# Reading the interface between a minibinder and a DUF2764 protein

The binder covers a mostly helical surface of a DUF2764 domain-containing protein from Spirochaetota. Arginines and lysines alternate there with nonpolar side chains, and a loop borders one end of the site.

Target sequence: MAYYYFLMAQLPAIIPSAKPSVNYQEYKELASRYLSRHDIKILDKLTLEPPRTGERTGSDVVDEWFERERSLRLNLAKLRGQKISRNVHITTGETEALALQVSVSQAARNAVSLENPLEAERQLLKLRLQWLEELRGNHFFDSEAVFIYGLTLLLRERGDRFTVEAGQDAYESIYTQILGEEA

Starting binder, 65 residues: NSNEEYREIKLFAEEIADILKNGTKEDIDEAIKVFKKLDEDLRKKLIKELRKLIPDFDERFGELQ

This is the structural model for those sequences.
Amino acid sequence: MAYYYFLMAQLPAIIPSAKPSVNYQEYKELASRYLSRHDIKILDKLTLEPPRTGERTGSDVVDEWFERERSLRLNLAKLRGQKISRNVHITTGETEALALQVSVSQAARNAVSLENPLEAERQLLKLRLQWLEELRGNHFFDSEAVFIYGLTLLLRERGDRFTVEAGQDAYESIYTQILGEEA
Amino acid sequence: NSNEEYREIKLFAEEIADILKNGTKEDIDEAIKVFKKLDEDLRKKLIKELRKLIPDFDERFGELQ
Repeated sequence: MAYYYFLMAQLPAIIPSAKPSVNYQEYKELASRYLSRHDIKILDKLTLEPPRTGERTGSDVVDEWFERERSLRLNLAKLRGQKISRNVHITTGETEALALQVSVSQAARNAVSLENPLEAERQLLKLRLQWLEELRGNHFFDSEAVFIYGLTLLLRERGDRFTVEAGQDAYESIYTQILGEEA
Repeated sequence: NSNEEYREIKLFAEEIADILKNGTKEDIDEAIKVFKKLDEDLRKKLIKELRKLIPDFDERFGELQ
């Protein structure tokens, strides 16, 4: 495990209520000045899409985060498939025993139960960010901390695009409705 | 409303596409099972979105059409 005290000490805090002052590409450029070749290769390949099951990134923390993401995406697909089939209303499932922790299946159910899919995406963004904080744990200055900071930036940049994408979807929906000629 | 329905279909297509590209055999089979339970109108809308997300969709997943 490598340690990057100087790099991590100079990074701006990522504050939930404020736009990050550094973007992911700027972060990669800065980090590349300090990281070993091994860690640069991991950082360069960071993405929000999990790799194929069984592929390892070289980071145990990133691999665990991707395992949670894979489970979440499968649960979302099953539940959204039921919802879209128009005869199934998704209700909030039964409460988990631990009030501070939500299982992946319950989180997916909660998100899909929302009528507004934009709010579902915002709720899921919060969950994904919480997972990164849990996995960071005591990683403050090591290579795992470097990768978690990078994933946090990618998630925040993804969240910043939700409003623009919702506007584009609304435009495309209206365009299809006008051309569709439905009574 | 129709805006939310369209975004819901897009989100579902994104979830299915990711599983088809990166899932285990079991996950892919389960996603295909979910897809095949949809009525024809929904499948057509989803295929339109899947073509945007998977450039070689017709070559790799033509049996879903």

The structures here are computed, so read every effect on binding as a prediction rather than a measurement. Mutations are always in the binder, and each mutant is built on and compared with the running best, initially the starting design.

## R60W

R60, in the binder's fourth helix, sits near another positive charge, target R52. Is R60W likely to reinforce the interaction?

No, it is predicted to undermine it severely. Tryptophan finds no stable contact, and although binder L42 gains target S85, binder N22 loses its hydrogen bond to the backbone of target P50. These changes do not readily explain so large a loss.

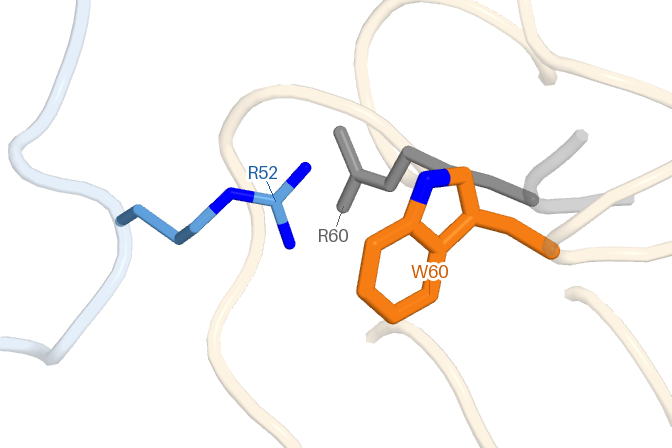
R60W beside target R52, with the old side chain gray, the new one orange and the target's residues blue. Throughout, dashed lines are the polar contacts of just the one model drawn; the discussion ignores those that don't recur across predictions.

## E15L

E15, in the first helix, rests against target L76, A77 and R80 and forms a salt bridge with R80. True or false: E15L makes a weaker binder?

True, predicted binding becomes far weaker, and no reliable pose emerges. Leucine can supply nonpolar packing, but it cannot pair with arginine's charge, which is probably what this position needs.

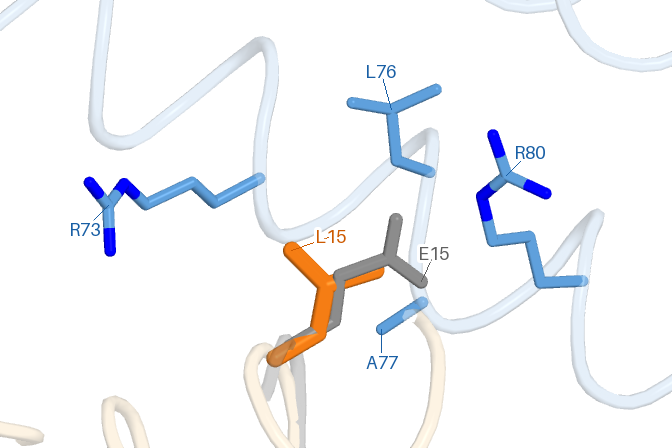
E15L with target R73, L76, A77 and R80.

## L38A

L38 lies in a binder loop and only grazes target G81 and S85. Does L38A gain or lose affinity?

It gains predicted affinity and becomes the running best. Alanine still brushes S85, while binder R7 adds a salt bridge to target E121, and binder E4 and L42 reach target N116 and S85, respectively. Trimming a little-used side chain may let the rest settle more closely.

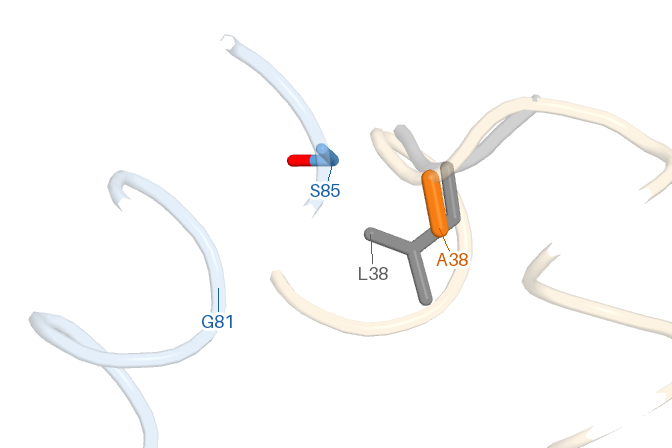
L38A with target G81 and S85.

## R7G

R7, in the first helix, touches target P117 and forms salt bridges with E121, E165 and D169, though the target's positive R158 is also close. Is R7G going to bind worse?

Yes, far worse in the prediction, with no dependable placement. Glycine gives up the charge pairing and tends to loosen helices, and either could contribute.

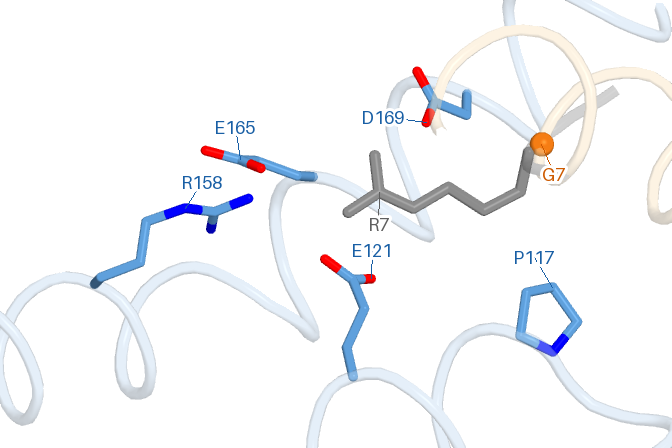
R7G laid onto the earlier pose, with target P117, E121, R158, E165 and D169.

## E14K and L42V

E14, in the first helix, has no lasting target contact, while L42, in the third, lies against target I84 and S85. Does E14K with L42V outperform the running best?

It does, in modelled binding, and both mutations are carried forward with L38A. K14 also lacks a lasting contact, and V42 keeps only I84. The pose shifts: binder L11 reaches target P117, binder I19 and the backbone of D18 engage target R73, and binder N3 and E4 lose their contacts. The new seating may explain the gain, but neither mutation can be credited alone.

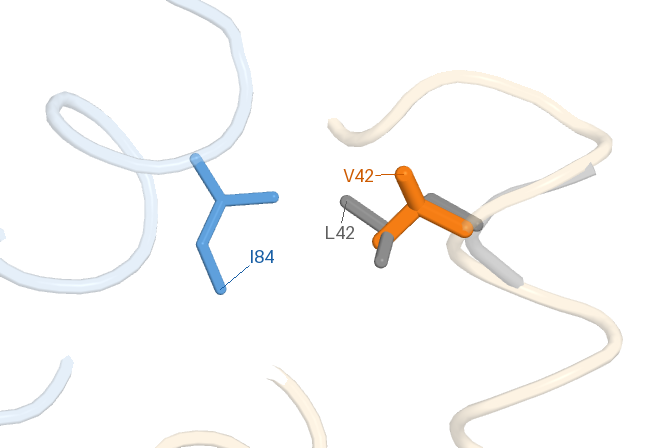
L42V beside target I84, with the old binder laid onto the new pose.

## D18W and A31V

D18, in the first helix, leans on target R73 and hydrogen-bonds to it through its own backbone. A31, in the second, just brushes target L74. Are D18W and A31V likely to strengthen the interaction?

No, they are expected to weaken it greatly. W18 meets target P50, R70 and R73 and hydrogen-bonds to the P50 backbone, while V31 grazes target L74 and A77. However, the pose shifts, and binder E15, I19 and E30 each lose some packing. The added bulk may win contacts at the expense of better ones.

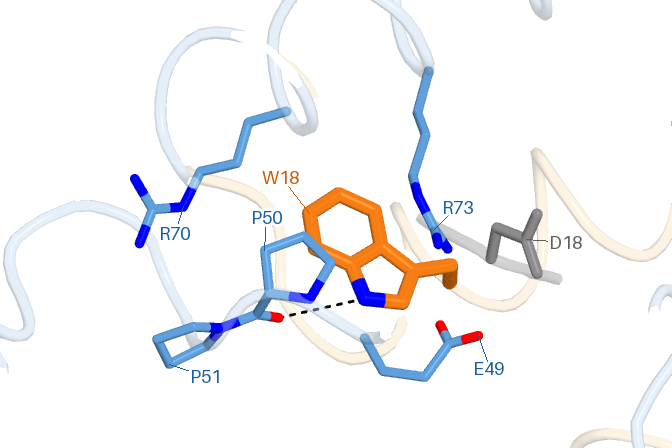
D18W with target E49, P50, P51, R70 and R73.

## D18A and I19T

D18 engages target R73, and its neighbour I19 sits against target R73 and L74. Is it true that D18A with I19T weakens binding?

It is: computed binding falls sharply, and the pose becomes uncertain. Smaller side chains may leave R73 and L74 poorly covered, though the two effects cannot be separated.

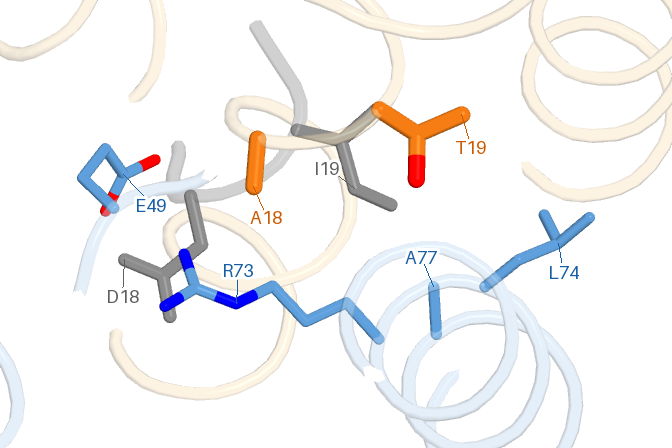
D18A and I19T with target E49, R73, L74 and A77.

## D18I

Here D18, the partner of target R73, changes alone. Does D18I raise or lower affinity?

It lowers predicted affinity greatly, leaving no convincing pose. Every replacement tried here removes a negative charge, so a small acidic residue plausibly suits the space beside R73.

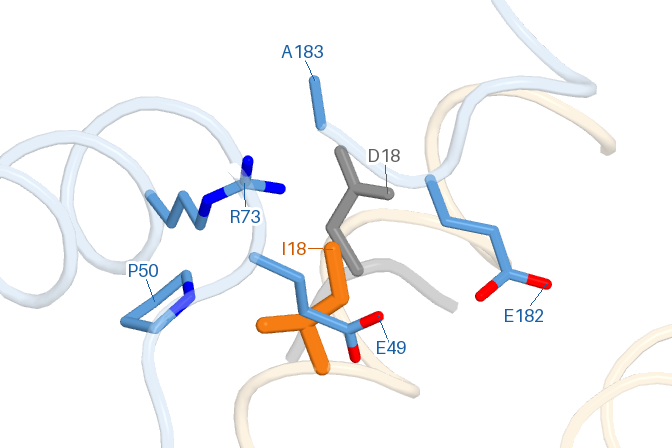
D18I with target E49, P50, R73, E182 and A183.

## I9D and I16F

In the first helix, I9 contacts target I84, and I16 only just reaches target A77. Will the I9D and I16F mutant bind worse?

Yes, it is predicted to bind much worse, and its position is unresolved. Aspartate is a poor partner for nonpolar I84, and phenylalanine might crowd the binder's own fold. Either could be responsible.

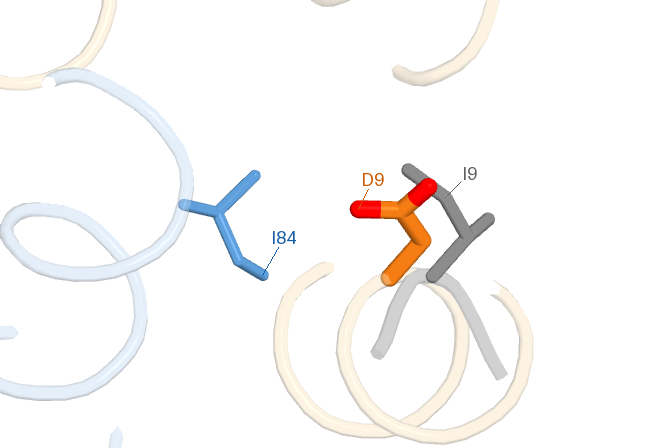
I9D beside target I84.

## F12D and E15I

F12, in the first helix, covers target R80, G81 and I84, next to the salt bridge from binder E15 to R80. Is it correct to say that F12D with E15I outperforms the running best?

No, its modelled binding falls far short, with no settled pose. Aspartate cannot cover the surface an aromatic ring does, and isoleucine cannot form a salt bridge, so the hold around R80 probably suffers from both sides.

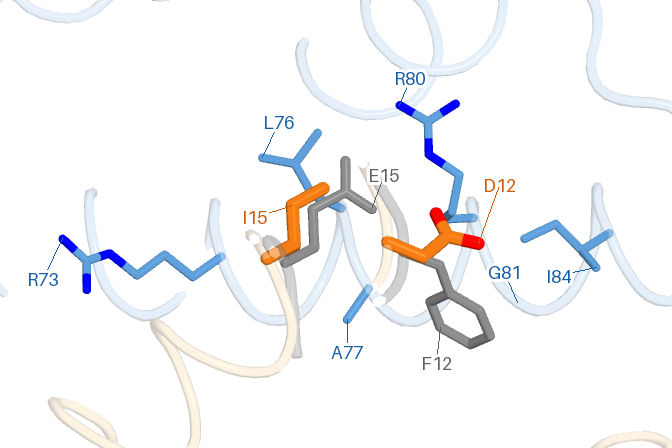
F12D and E15I laid onto the earlier pose, with target L76, A77, R80, G81 and I84.

## E30K

E30, in the second helix, touches target L74 and forms a salt bridge with target K78. Is E30K likely to reinforce the interaction?

No, the prediction is a heavy loss, without a trustworthy pose. Reversing the charge presumably turns attraction to K78 into repulsion.

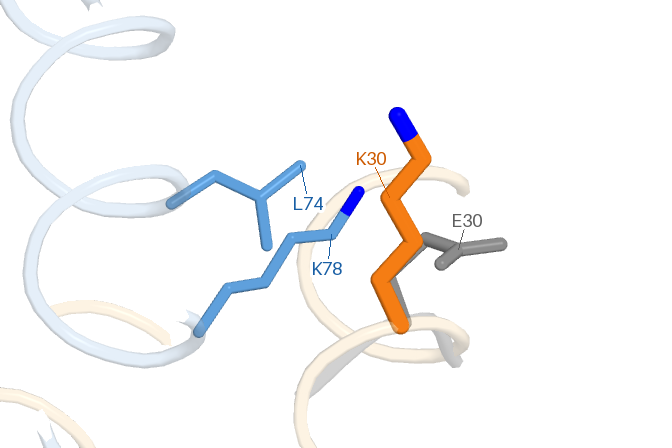
E30K laid onto the earlier pose, with target L74 and K78.

## F12M and E15L

F12 and E15 share target R80, with F12 also covering G81 and I84, and E15 covering L76 and A77. True or false: F12M with E15L makes a weaker binder?

True, it is predicted to be far weaker and cannot be placed reliably. E15L was already damaging alone in the starting design, so the lost salt bridge may suffice as an explanation. Whether methionine could stand in for F12 remains open.

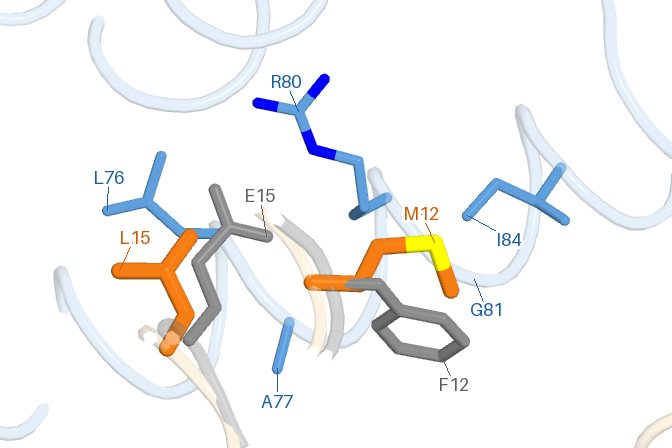
F12M and E15L laid onto the earlier pose, with target L76, A77, R80, G81 and I84.

## T24S and E30L

T24, in a binder loop, skims target R52, T53, G54 and R70, while E30 meets target L74 and K78. Does T24S with E30L gain or lose affinity?

It loses a great deal of predicted affinity, and no clear pose remains. Leucine cannot pair with the charge of K78, which makes E30L the likelier cause, although T24S is not tested alone.

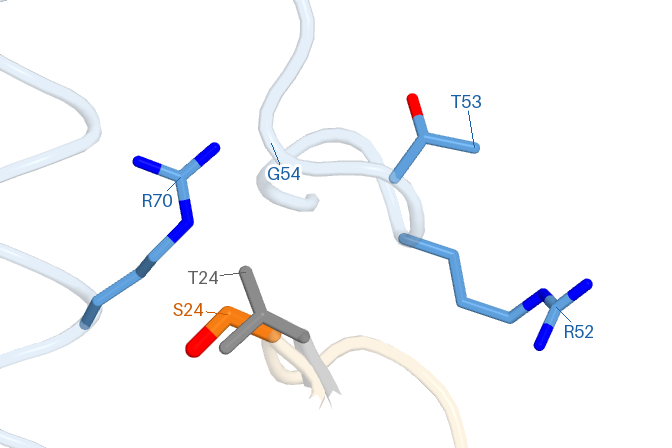
T24S laid onto the earlier pose, with target R52, T53, G54 and R70.

## L11W

L11, in the first helix, fits against target R80 and P117. Is L11W going to bind worse?

Yes, modelled binding is far worse, and the arrangement of the complex is in doubt. Both side chains are hydrophobic, so tryptophan's size and rigid shape are the likely problem.

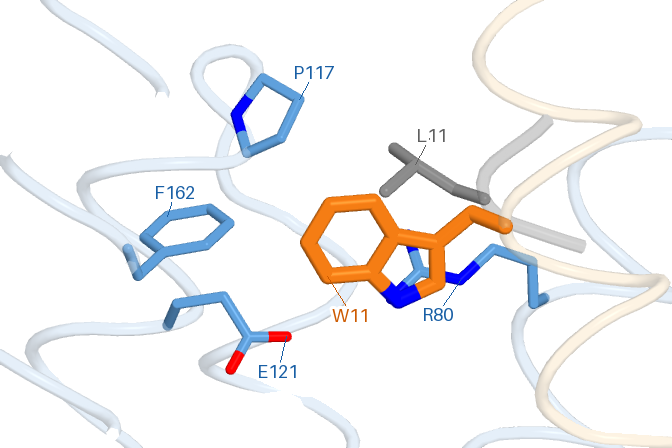
L11W with target R80, P117, E121 and F162.

## N22L

N22, at the end of the first helix, touches E49 in the target's loop. Does N22L outperform the running best?

No, its predicted binding is much poorer. Leucine still touches E49, but binder D18 loses both its packing and its backbone hydrogen bond with target R73. A polar residue here may help keep this end of the helix seated.

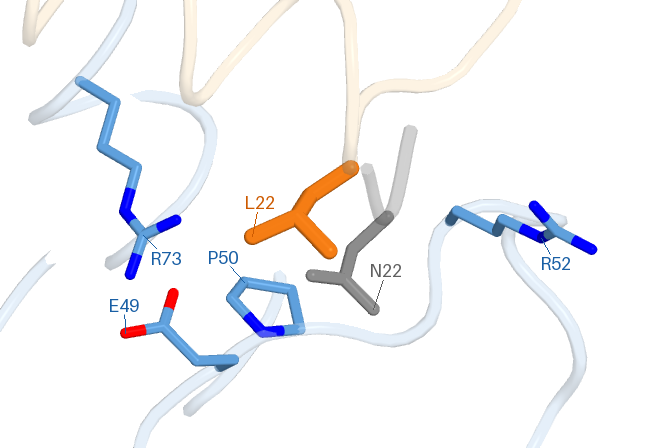
N22L with target E49, P50, R52 and R73.

## N3L and E30R

N3, near the start of the first helix, now has no persistent target contact, whereas E30 holds target L74 and K78. Are N3L and E30R likely to strengthen the interaction?

No, they are expected to weaken it severely, and the pose is undetermined. N3L may contribute, but lysine, leucine and arginine at position 30 all accompany large losses, pointing to a need for negative charge opposite K78.

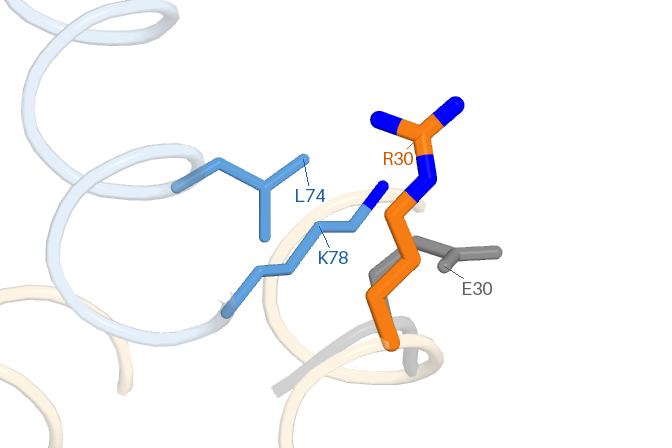
E30R laid onto the earlier pose, with target L74 and K78.

## V34D

V34, in the second helix, rests on target K78. Is it true that V34D weakens binding?

Yes, computed binding drops steeply, with no credible pose. An acid near lysine might seem attractive, but valine probably contacts the hydrocarbon part of that side chain, where burying a charge would be costly.

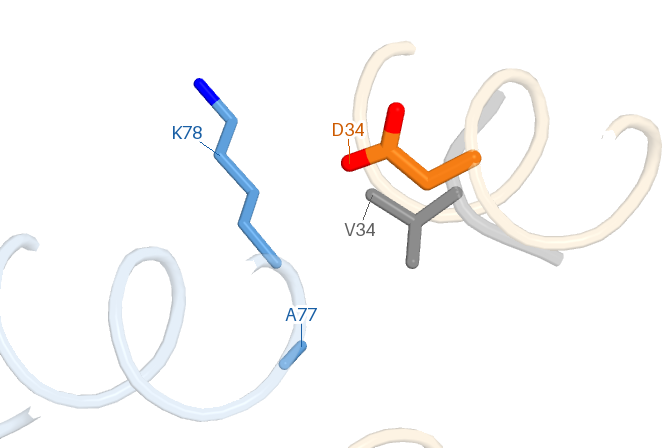
V34D with target A77 and K78.

## What this target wants from a binder

The best design overall carries E14K, L38A and L42V. It is predicted to bind far better than the starting design, and its interface is modelled with confidence.

Final sequence: NSNEEYREIKLFAKEIADILKNGTKEDIDEAIKVFKKADEDVRKKLIKELRKLIPDFDERFGELQ

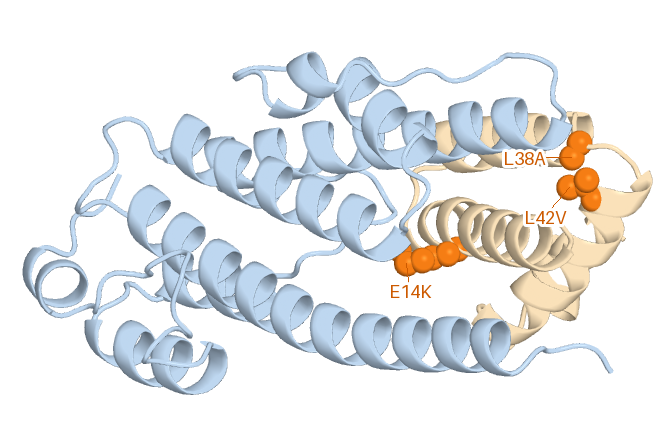
The final complex, with the target pale blue, the binder pale orange and the side chains that differ from the start as orange spheres.

The predictions favor acidic side chains facing the target's basic helix: binder E8 with target R80 and K83, E15 with R80, D18 beside R73, and E30 with K78. Between them they favor nonpolar packing, with binder I9, F12 and V42 around target I84, L11 against R80 and P117, I19 against R73 and L74, and V34 against K78. Polar N22 is worth keeping on the binder, as is R7, which matters in the earlier pose although it is not among the main final contacts.

Smaller side chains suit binder position 38 and possibly 42, which changes only together with E14K. The predictions argue against removing or reversing the interface acids, putting aspartate at nonpolar contacts, and introducing tryptophan at binder positions 11, 60 and probably 18.